# Side-chain swaps in a minibinder against a Comamonadaceae chemotaxis protein

The starting design is an 84-residue, three-helix minibinder that lies along a largely helical stretch of its target, a chemotaxis protein from Comamonadaceae. All structures and binding effects described here are computed, not measured.

Target sequence: MNVLKTLILGGPLGLAHAVREARVARRLRRVATLMDRERALHREHMAQLRAELDALQSRQISSTARAASFWKGLS

Starting design: SSREYLAFIRRFVAEIRRKLRRERREGSPAEVEQLRSALDQLERKVNEISEEKERRVAEMVEEMIRLFGPGDPRIERYAEWLLD

Structure prediction before any mutation:
């Protein structure tokens, strides 16, 4: 809804509608910001898990030849 | 998706544990214990990340209910997007 269109159509009622629309838009931007922050935090955690998995595989490969054979089927 | 990767890590840990039970006598005790400890640590990390994410998403759902009202269809869409 275009704010200008709302004001043209309604006078005082159009202004009230435009204010409600602006408030809803601000709330949506707030939610979107919070959602982006959560996704960024989760991506960081997933990167930590990948690093830990890689370290485990590297450690086991260096430990024994049997361990290296064991990991072979996972790549 | 992140949900699929967490599930993969859980299956990976379970598979390695099964192989360790079958091959226990062939490795040195110290190497077996080190691998067991690392698997336990990895599983704990996966569980912590999963539980923390679910808790944060639930808190965001409650916030969205306060902002939009409990019947708003955007709430489920946004929650599904976050959990994927």

Binder helix 1 covers the target from His42 to Leu74, the long helix 2 follows it from Gln60 back to Arg27, and helix 3 closes around target Met35. The interface is mostly hydrophobic, with salt bridges to target Glu38 and Arg66. Every swap is made in the binder, and each variant is compared with the template, the best design up to that point.

## 1. Position 46

Isoleucine in place of Val46 is predicted to leave complex formation essentially unaffected. Both branched side chains rest against target Leu49, and the extra carbon finds no new partner. The starting design remains the template.

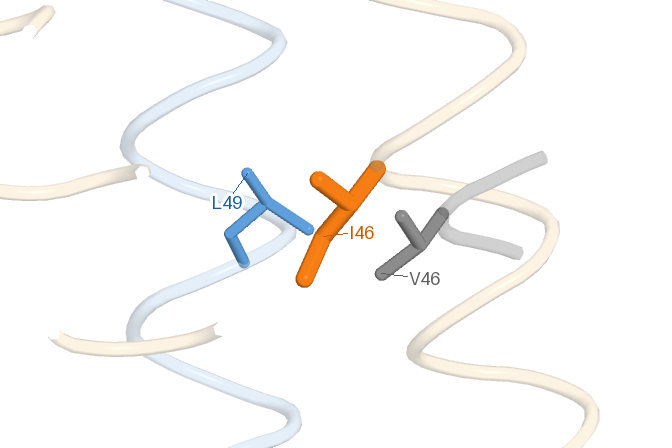
Isoleucine (orange) in place of binder Val46 (gray), beside target Leu49 (blue). Throughout, dashed lines are the polar contacts of just the one model drawn; the description keeps to bonds found in a majority of the models.

## 2. Position 27

With asparagine in place of Gly27, modelled binding stays put. The loop glycine has no consistent partner, and asparagine only grazes target Ala67. Binder Ile16 and Lys19 lose their packing with target Trp71 and Phe70, respectively, at no evident net cost. The swap is not kept.

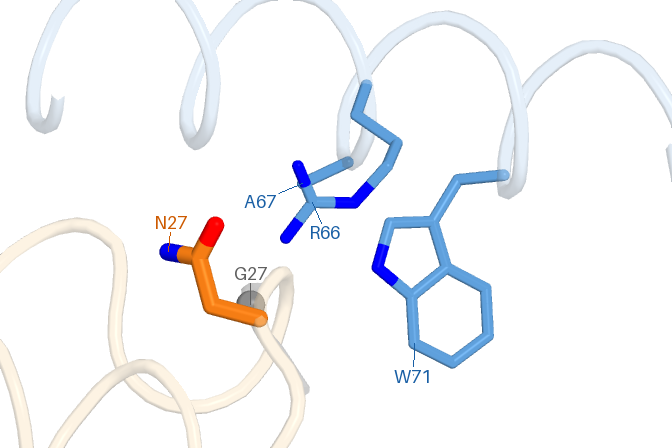
Asparagine in place of binder Gly27, with target Arg66, Ala67 and Trp71.

## 3. Positions 49 and 81

With phenylalanine in place of Ile49 and glutamate in place of Trp81, predicted binding surpasses that of the template. Phe49 retains isoleucine's contacts with target His45 and Leu49, and its broader ring also reaches His42 and Met46. Glu81 stays against target Met35 and forms a salt bridge with Arg39, which tryptophan merely lay against.

Elsewhere, binder Phe8 and Phe12 gain contacts, while Ile9 and Lys45 lose some. Fuller packing and charge pairing may each help, but their shares cannot be separated. Both swaps enter the template.

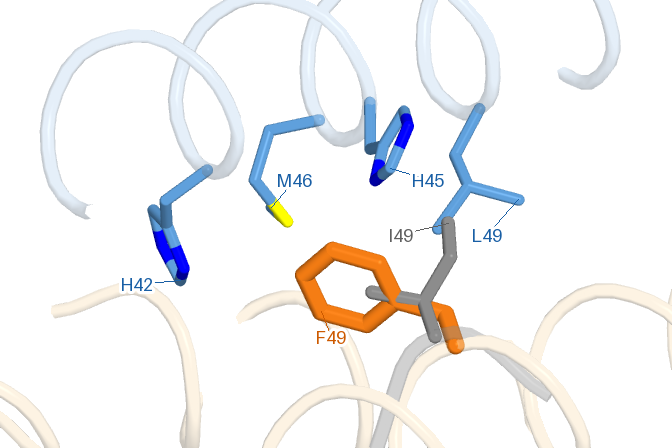
Phenylalanine in place of binder Ile49, with target His42, His45, Met46 and Leu49.

## 4. Positions 9 and 49

Valine in place of Ile9 and tryptophan in place of Phe49: a worse predicted binder. Val9 settles against target Leu49, which isoleucine only brushed. Trp49 keeps target His45 and Leu49 and adds Gln48 but gives up His42 and Met46, and binder Ser2 loses its hydrogen bond to target His42. The larger ring may fit this site poorly, although its effect is not isolated. Neither swap is kept.

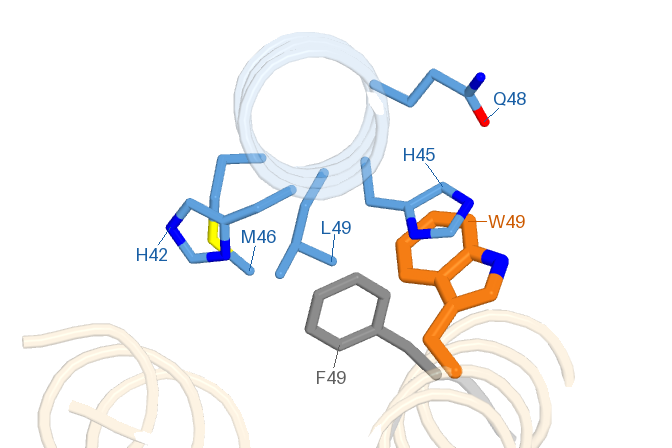
Tryptophan in place of binder Phe49, with target His42, His45, Met46, Gln48 and Leu49.

## 5. Positions 8 and 49

Introducing valine in place of Phe8 and glycine in place of Phe49 gives a steep decline in computed binding. In the template, Phe8 meets target Leu53 and Phe49 covers the patch around target His45. The variant cannot be placed reliably, so lost aromatic packing is an inferred cause, as is destabilization of helix 2 by glycine. The template stands.

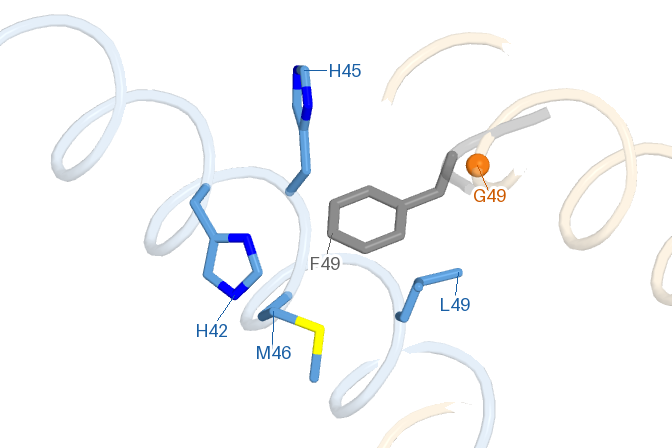
Glycine in place of binder Phe49, overlaid on the template's pose, with target His42, His45, Met46 and Leu49.

## 6. Positions 67 and 68

For glutamate in place of Leu67 and valine in place of Phe68, binding is expected to fall sharply. Leu67 lies against target Arg30 and makes a backbone hydrogen bond to Arg27, while binder Phe68 covers target Arg27, Leu28 and Val31. No dependable arrangement emerges for the variant. Adding a charge while shrinking its neighbor plausibly leaves too little hydrophobic cover here. Both swaps are dropped.

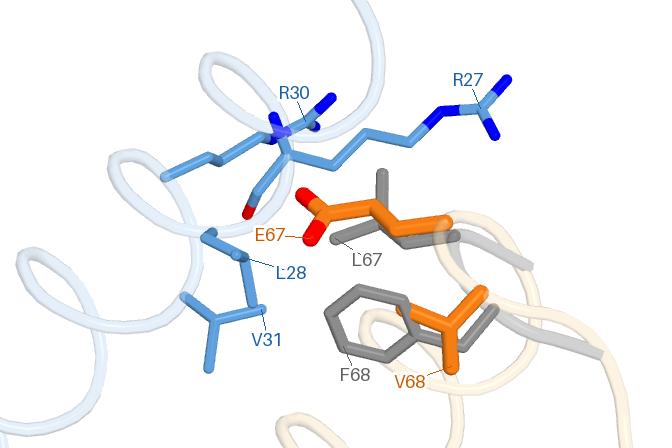
Glutamate and valine in place of binder Leu67 and Phe68, overlaid on the template's pose, with target Arg27, Leu28, Arg30 and Val31.

## 7. Positions 19 and 46

Methionine in place of Lys19, together with phenylalanine in place of Val46, is predicted to strongly disfavor complex formation. Lys19 leans on target Phe70 and donates a hydrogen bond to its backbone, which a methionine side chain cannot do. A ring may also crowd the space where binder Val46 meets target Leu49. Both explanations are tentative because the variant's placement is uncertain. The template is unchanged.

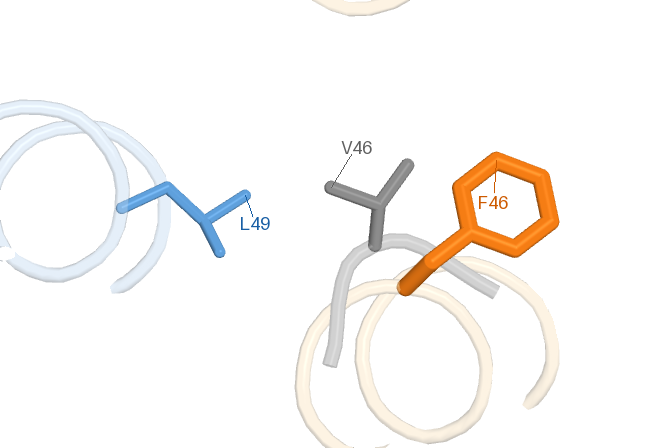
Phenylalanine in place of binder Val46, overlaid on the template's pose, with target Leu49.

## 8. Positions 23 and 56

With tyrosine in place of both Glu23 and Arg56, modelled binding goes down steeply. In the template, Glu23 only skims target Phe70, whereas Arg56 forms a salt bridge with target Glu38. Losing that charge pair is a plausible cause, but the variant has no trustworthy bound structure and either tyrosine could contribute. Neither is retained.

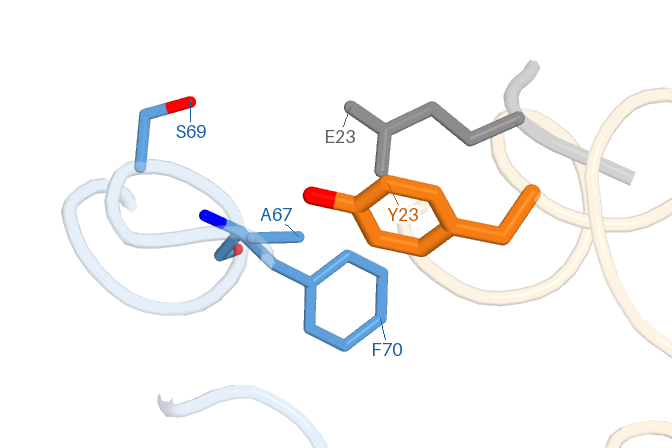
Tyrosine in place of binder Glu23, overlaid on the template's pose, with target Ala67, Ser69 and Phe70.

## 9. Positions 35 and 78

With methionine in place of Leu35 and arginine in place of Tyr78, predicted binding trails that of the template. Binder position 35 trades target Gln60 for Leu56 and Arg59. Arg78 keeps tyrosine's contact with target Met35 but loses Val31. A charged side chain may suit this nonpolar surface less well than a ring, though the methionine could also be responsible. The variant is set aside.

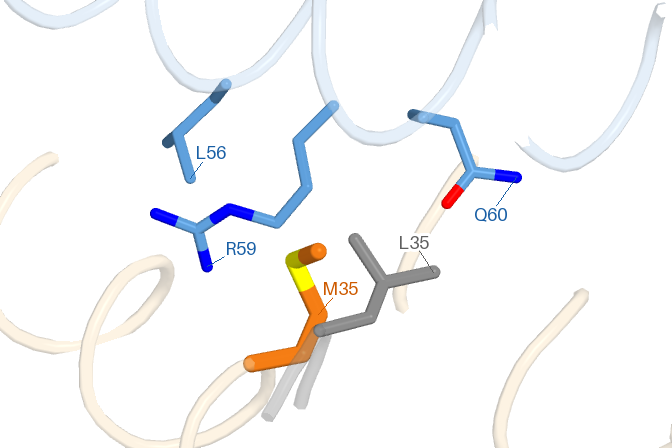
Methionine in place of binder Leu35, with target Leu56, Arg59 and Gln60.

## 10. Positions 49 and 53

Threonine in place of Phe49 and leucine in place of Lys53: a far worse predicted binder. Lys53 forms a salt bridge with target Glu38 and a hydrogen bond to His42, neither of which leucine can supply. Threonine offers much less surface than the ring it replaces. The variant finds no convincing position on the target, perhaps because adjacent polar and nonpolar anchors go together. The template stands.

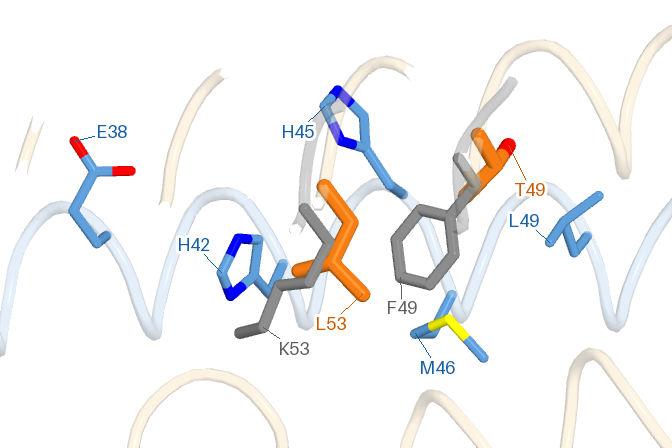
Threonine and leucine in place of binder Phe49 and Lys53, overlaid on the template's pose, with target Glu38, His42, His45, Met46 and Leu49.

## 11. Position 63

Introducing tryptophan in place of Glu63 gives no appreciable shift in computed binding. The salt bridge to target Arg30 disappears while contact with target Leu34 persists, suggesting that this charge pair adds little on balance. Glu63 stays.

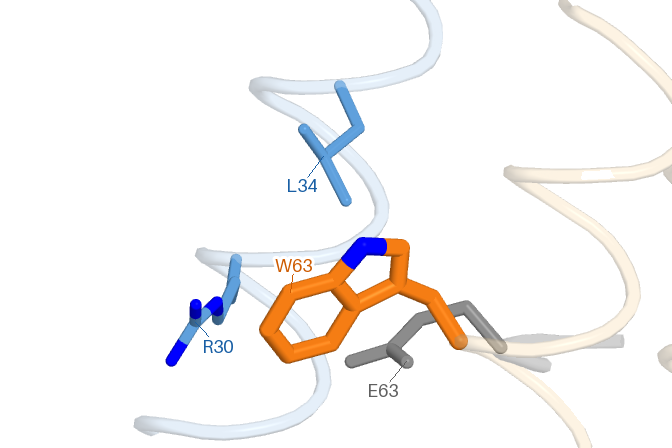
Tryptophan in place of binder Glu63, with target Arg30 and Leu34.

## 12. Positions 27 and 68

For leucine in place of both Gly27 and Phe68, binding is expected to rise. Leu27 gives the loop a hydrophobic side chain against target Ala67 and Phe70, where glycine had no lasting contact. Leu68 releases target Arg27 but still covers Leu28 and Val31.

Binder Leu20 also joins target Phe70, and binder Leu35 moves from target Gln60 to Phe70 and Trp71, although binder Leu6 and Phe12 lose target Met46 and Trp71, respectively. The new cluster around target Phe70 may explain the gain, but neither swap is tested alone. Both enter the template.

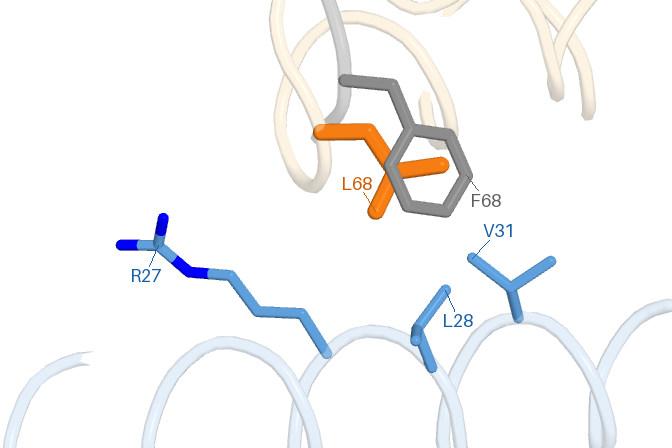
Leucine in place of binder Phe68, with target Arg27, Leu28 and Val31.

## 13. Position 16

Glycine in place of Ile16 is predicted to favor complex formation. Isoleucine contacts target Leu56, Trp71 and Leu74, whereas glycine scarcely reaches target Phe70 and Leu74. Nearby, binder Phe12 leaves target Leu53 and Leu56 for Trp71, binder Ile9 takes over from Phe8 at target Leu53, and binder Leu6 regains target Met46.

Glycine usually costs helix stability, and its own contacts do not explain the result. Removing bulk may let helix 1 seat more comfortably. This variant becomes the template.

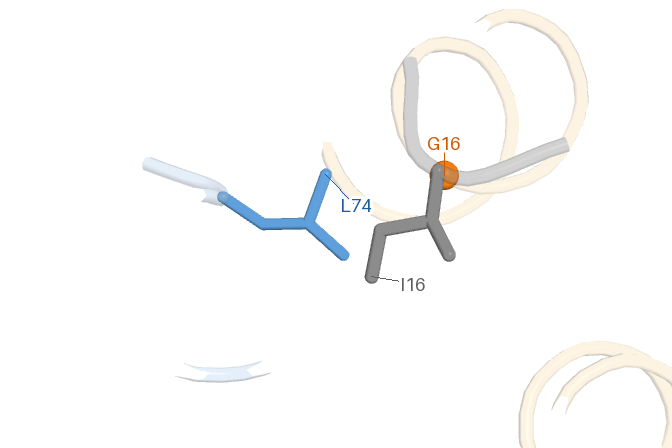
Glycine in place of binder Ile16, with the previous binder overlaid on the new pose beside target Leu74.

## 14. Position 12

With methionine in place of Phe12, modelled binding stays about level. Methionine keeps target Leu74 and exchanges Trp71 for Gln57, while binder Glu31 loses its hydrogen bond to target Thr64. A flexible nonpolar chain seems an adequate substitute for the ring, but the template keeps Phe12.

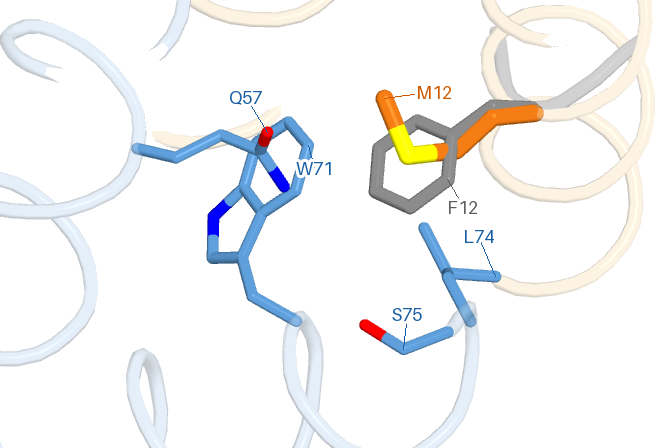
Methionine in place of binder Phe12, with target Gln57, Trp71, Leu74 and Ser75.

## 15. Positions 12 and 74

With leucine in place of Phe12 and valine in place of Arg74, predicted binding resembles that of the template. Leu12 holds target Leu74 but not Trp71, and Val74 lacks arginine's contact with target Leu28. Hydrogen bonds from binder Glu31 and Gln34 to target Thr64 and Gln60 also lapse. These contacts appear dispensable, and the template is unchanged.

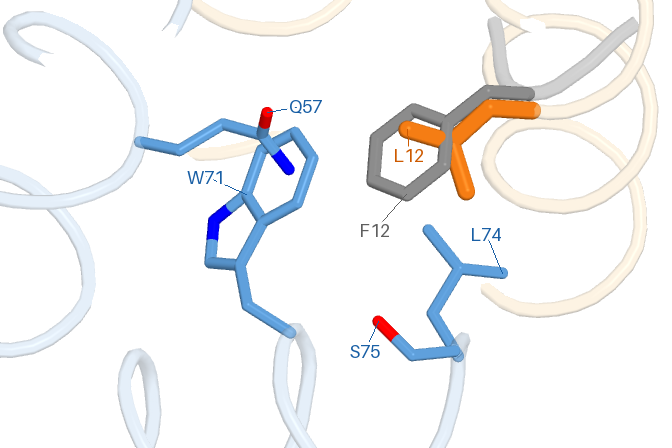
Leucine in place of binder Phe12, with target Gln57, Trp71, Leu74 and Ser75.

## 16. Position 45

Arginine in place of Lys45: no real change in predicted binding. The salt bridge to target Glu52 and the contact with Leu53 survive, while other packing shifts from target Glu52 to Leu49. Either long, positive side chain apparently serves. Lys45 stays.

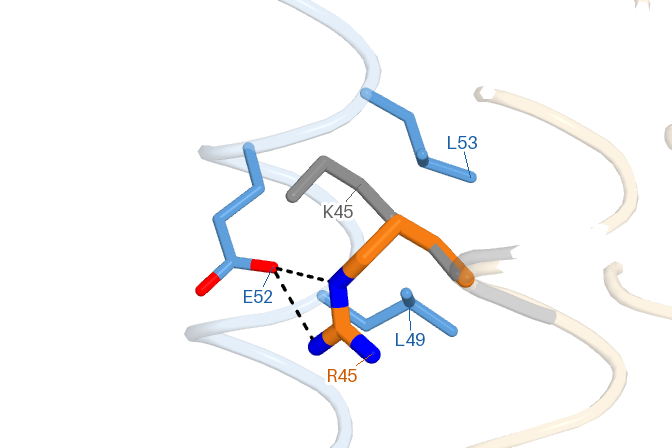
Arginine in place of binder Lys45, with target Leu49, Glu52 and Leu53.

## 17. Position 74

Introducing glycine in place of Arg74 gives little or no shift in computed binding. Contact with target Leu28 is lost, as is that between binder Leu67 and target Val31. As with valine here, the result suggests a peripheral position. The swap is not carried forward.

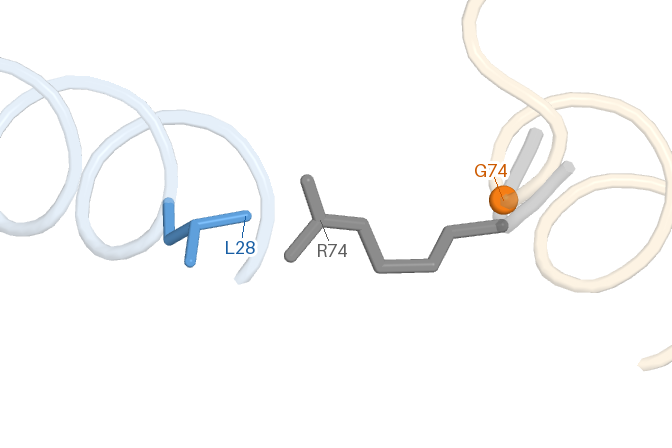
Glycine in place of binder Arg74, with target Leu28.

## 18. Positions 35 and 68

For glutamine in place of Leu35 and tyrosine in place of Leu68, binding is expected to fall sharply. Gln35 loses target Ala67 but remains against Phe70 and Trp71, hydrogen bonding to the latter. Tyr68 keeps target Val31 and adds Leu28. Among other shifts, binder Glu31 loses its salt bridge to target Arg66.

Placing polar groups in hydrophobic patches may be costly, although the contacts alone do not account for so large a drop. Neither swap is kept.

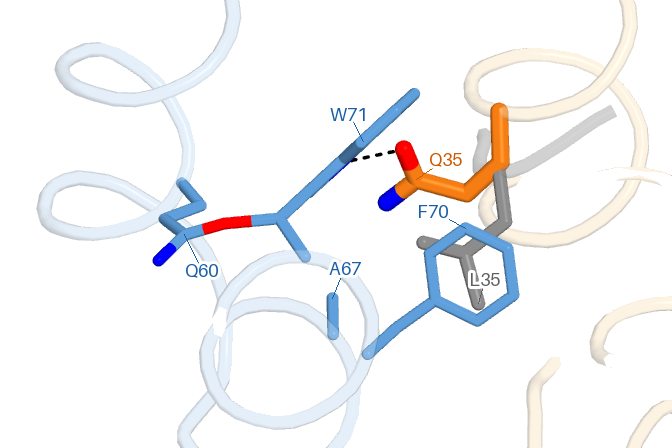
Glutamine in place of binder Leu35, with target Gln60, Ala67, Phe70 and Trp71.

## 19. Positions 5 and 81

Glutamine in place of Tyr5, together with leucine in place of Glu81, is predicted to disfavor complex formation. Tyrosine spans target Met46, Arg50 and Leu53, whereas glutamine only brushes Met46. Leu81 retains target Met35 but cannot pair with Arg39, and binder Lys19 loses its hydrogen bond to the backbone of target Phe70. Any of these losses could contribute. The template stands.

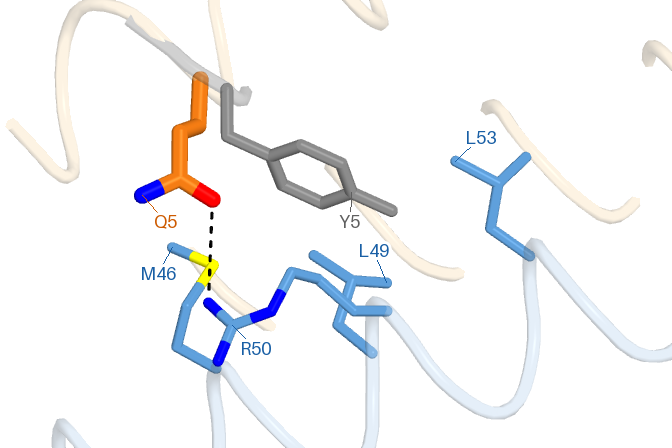
Glutamine in place of binder Tyr5, with target Met46, Leu49, Arg50 and Leu53.

## The final design and what the predictions favor

Variant 13 is the best design overall, with a confidently modelled interface and far better predicted binding than the start. It carries Gly16, Leu27, Phe49, Leu68 and Glu81.

Final design: SSREYLAFIRRFVAEGRRKLRRERRELSPAEVEQLRSALDQLERKVNEFSEEKERRVAEMVEEMIRLLGPGDPRIERYAEELLD

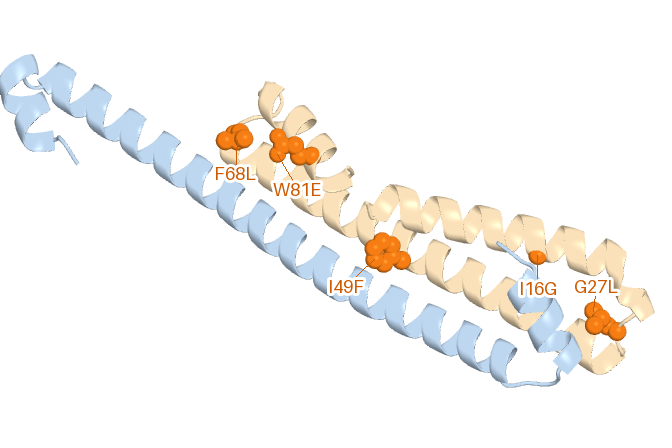
The final complex, with the target pale blue, the binder pale orange and the side chains that differ from the start as orange spheres.

At the center of the interface, the predictions favor phenylalanine at binder position 49, against target His42, His45, Met46 and Leu49, with binder Tyr5 alongside. At the ends they favor nonpolar side chains: binder Leu20, Leu27 and Leu35 around target Phe70, and binder Leu67, Leu68 and Tyr78 around target Val31. Glycine is preferred to isoleucine at binder position 16. The favored charges are positive at binder positions 53 and 56, facing target Glu38, and negative at 81, facing target Arg39, while binder Lys19 supplies a hydrogen bond to the target backbone.

Binder positions 12, 45, 63 and 74 tolerate the replacements tried. Most other preferences rest on paired swaps and are therefore inferences. With that caveat, the predictions argue against a much smaller or larger residue at binder position 49, an aromatic ring at 46, removal of the charges facing target Glu38 and Arg39, and polar side chains in place of the leucines at either end.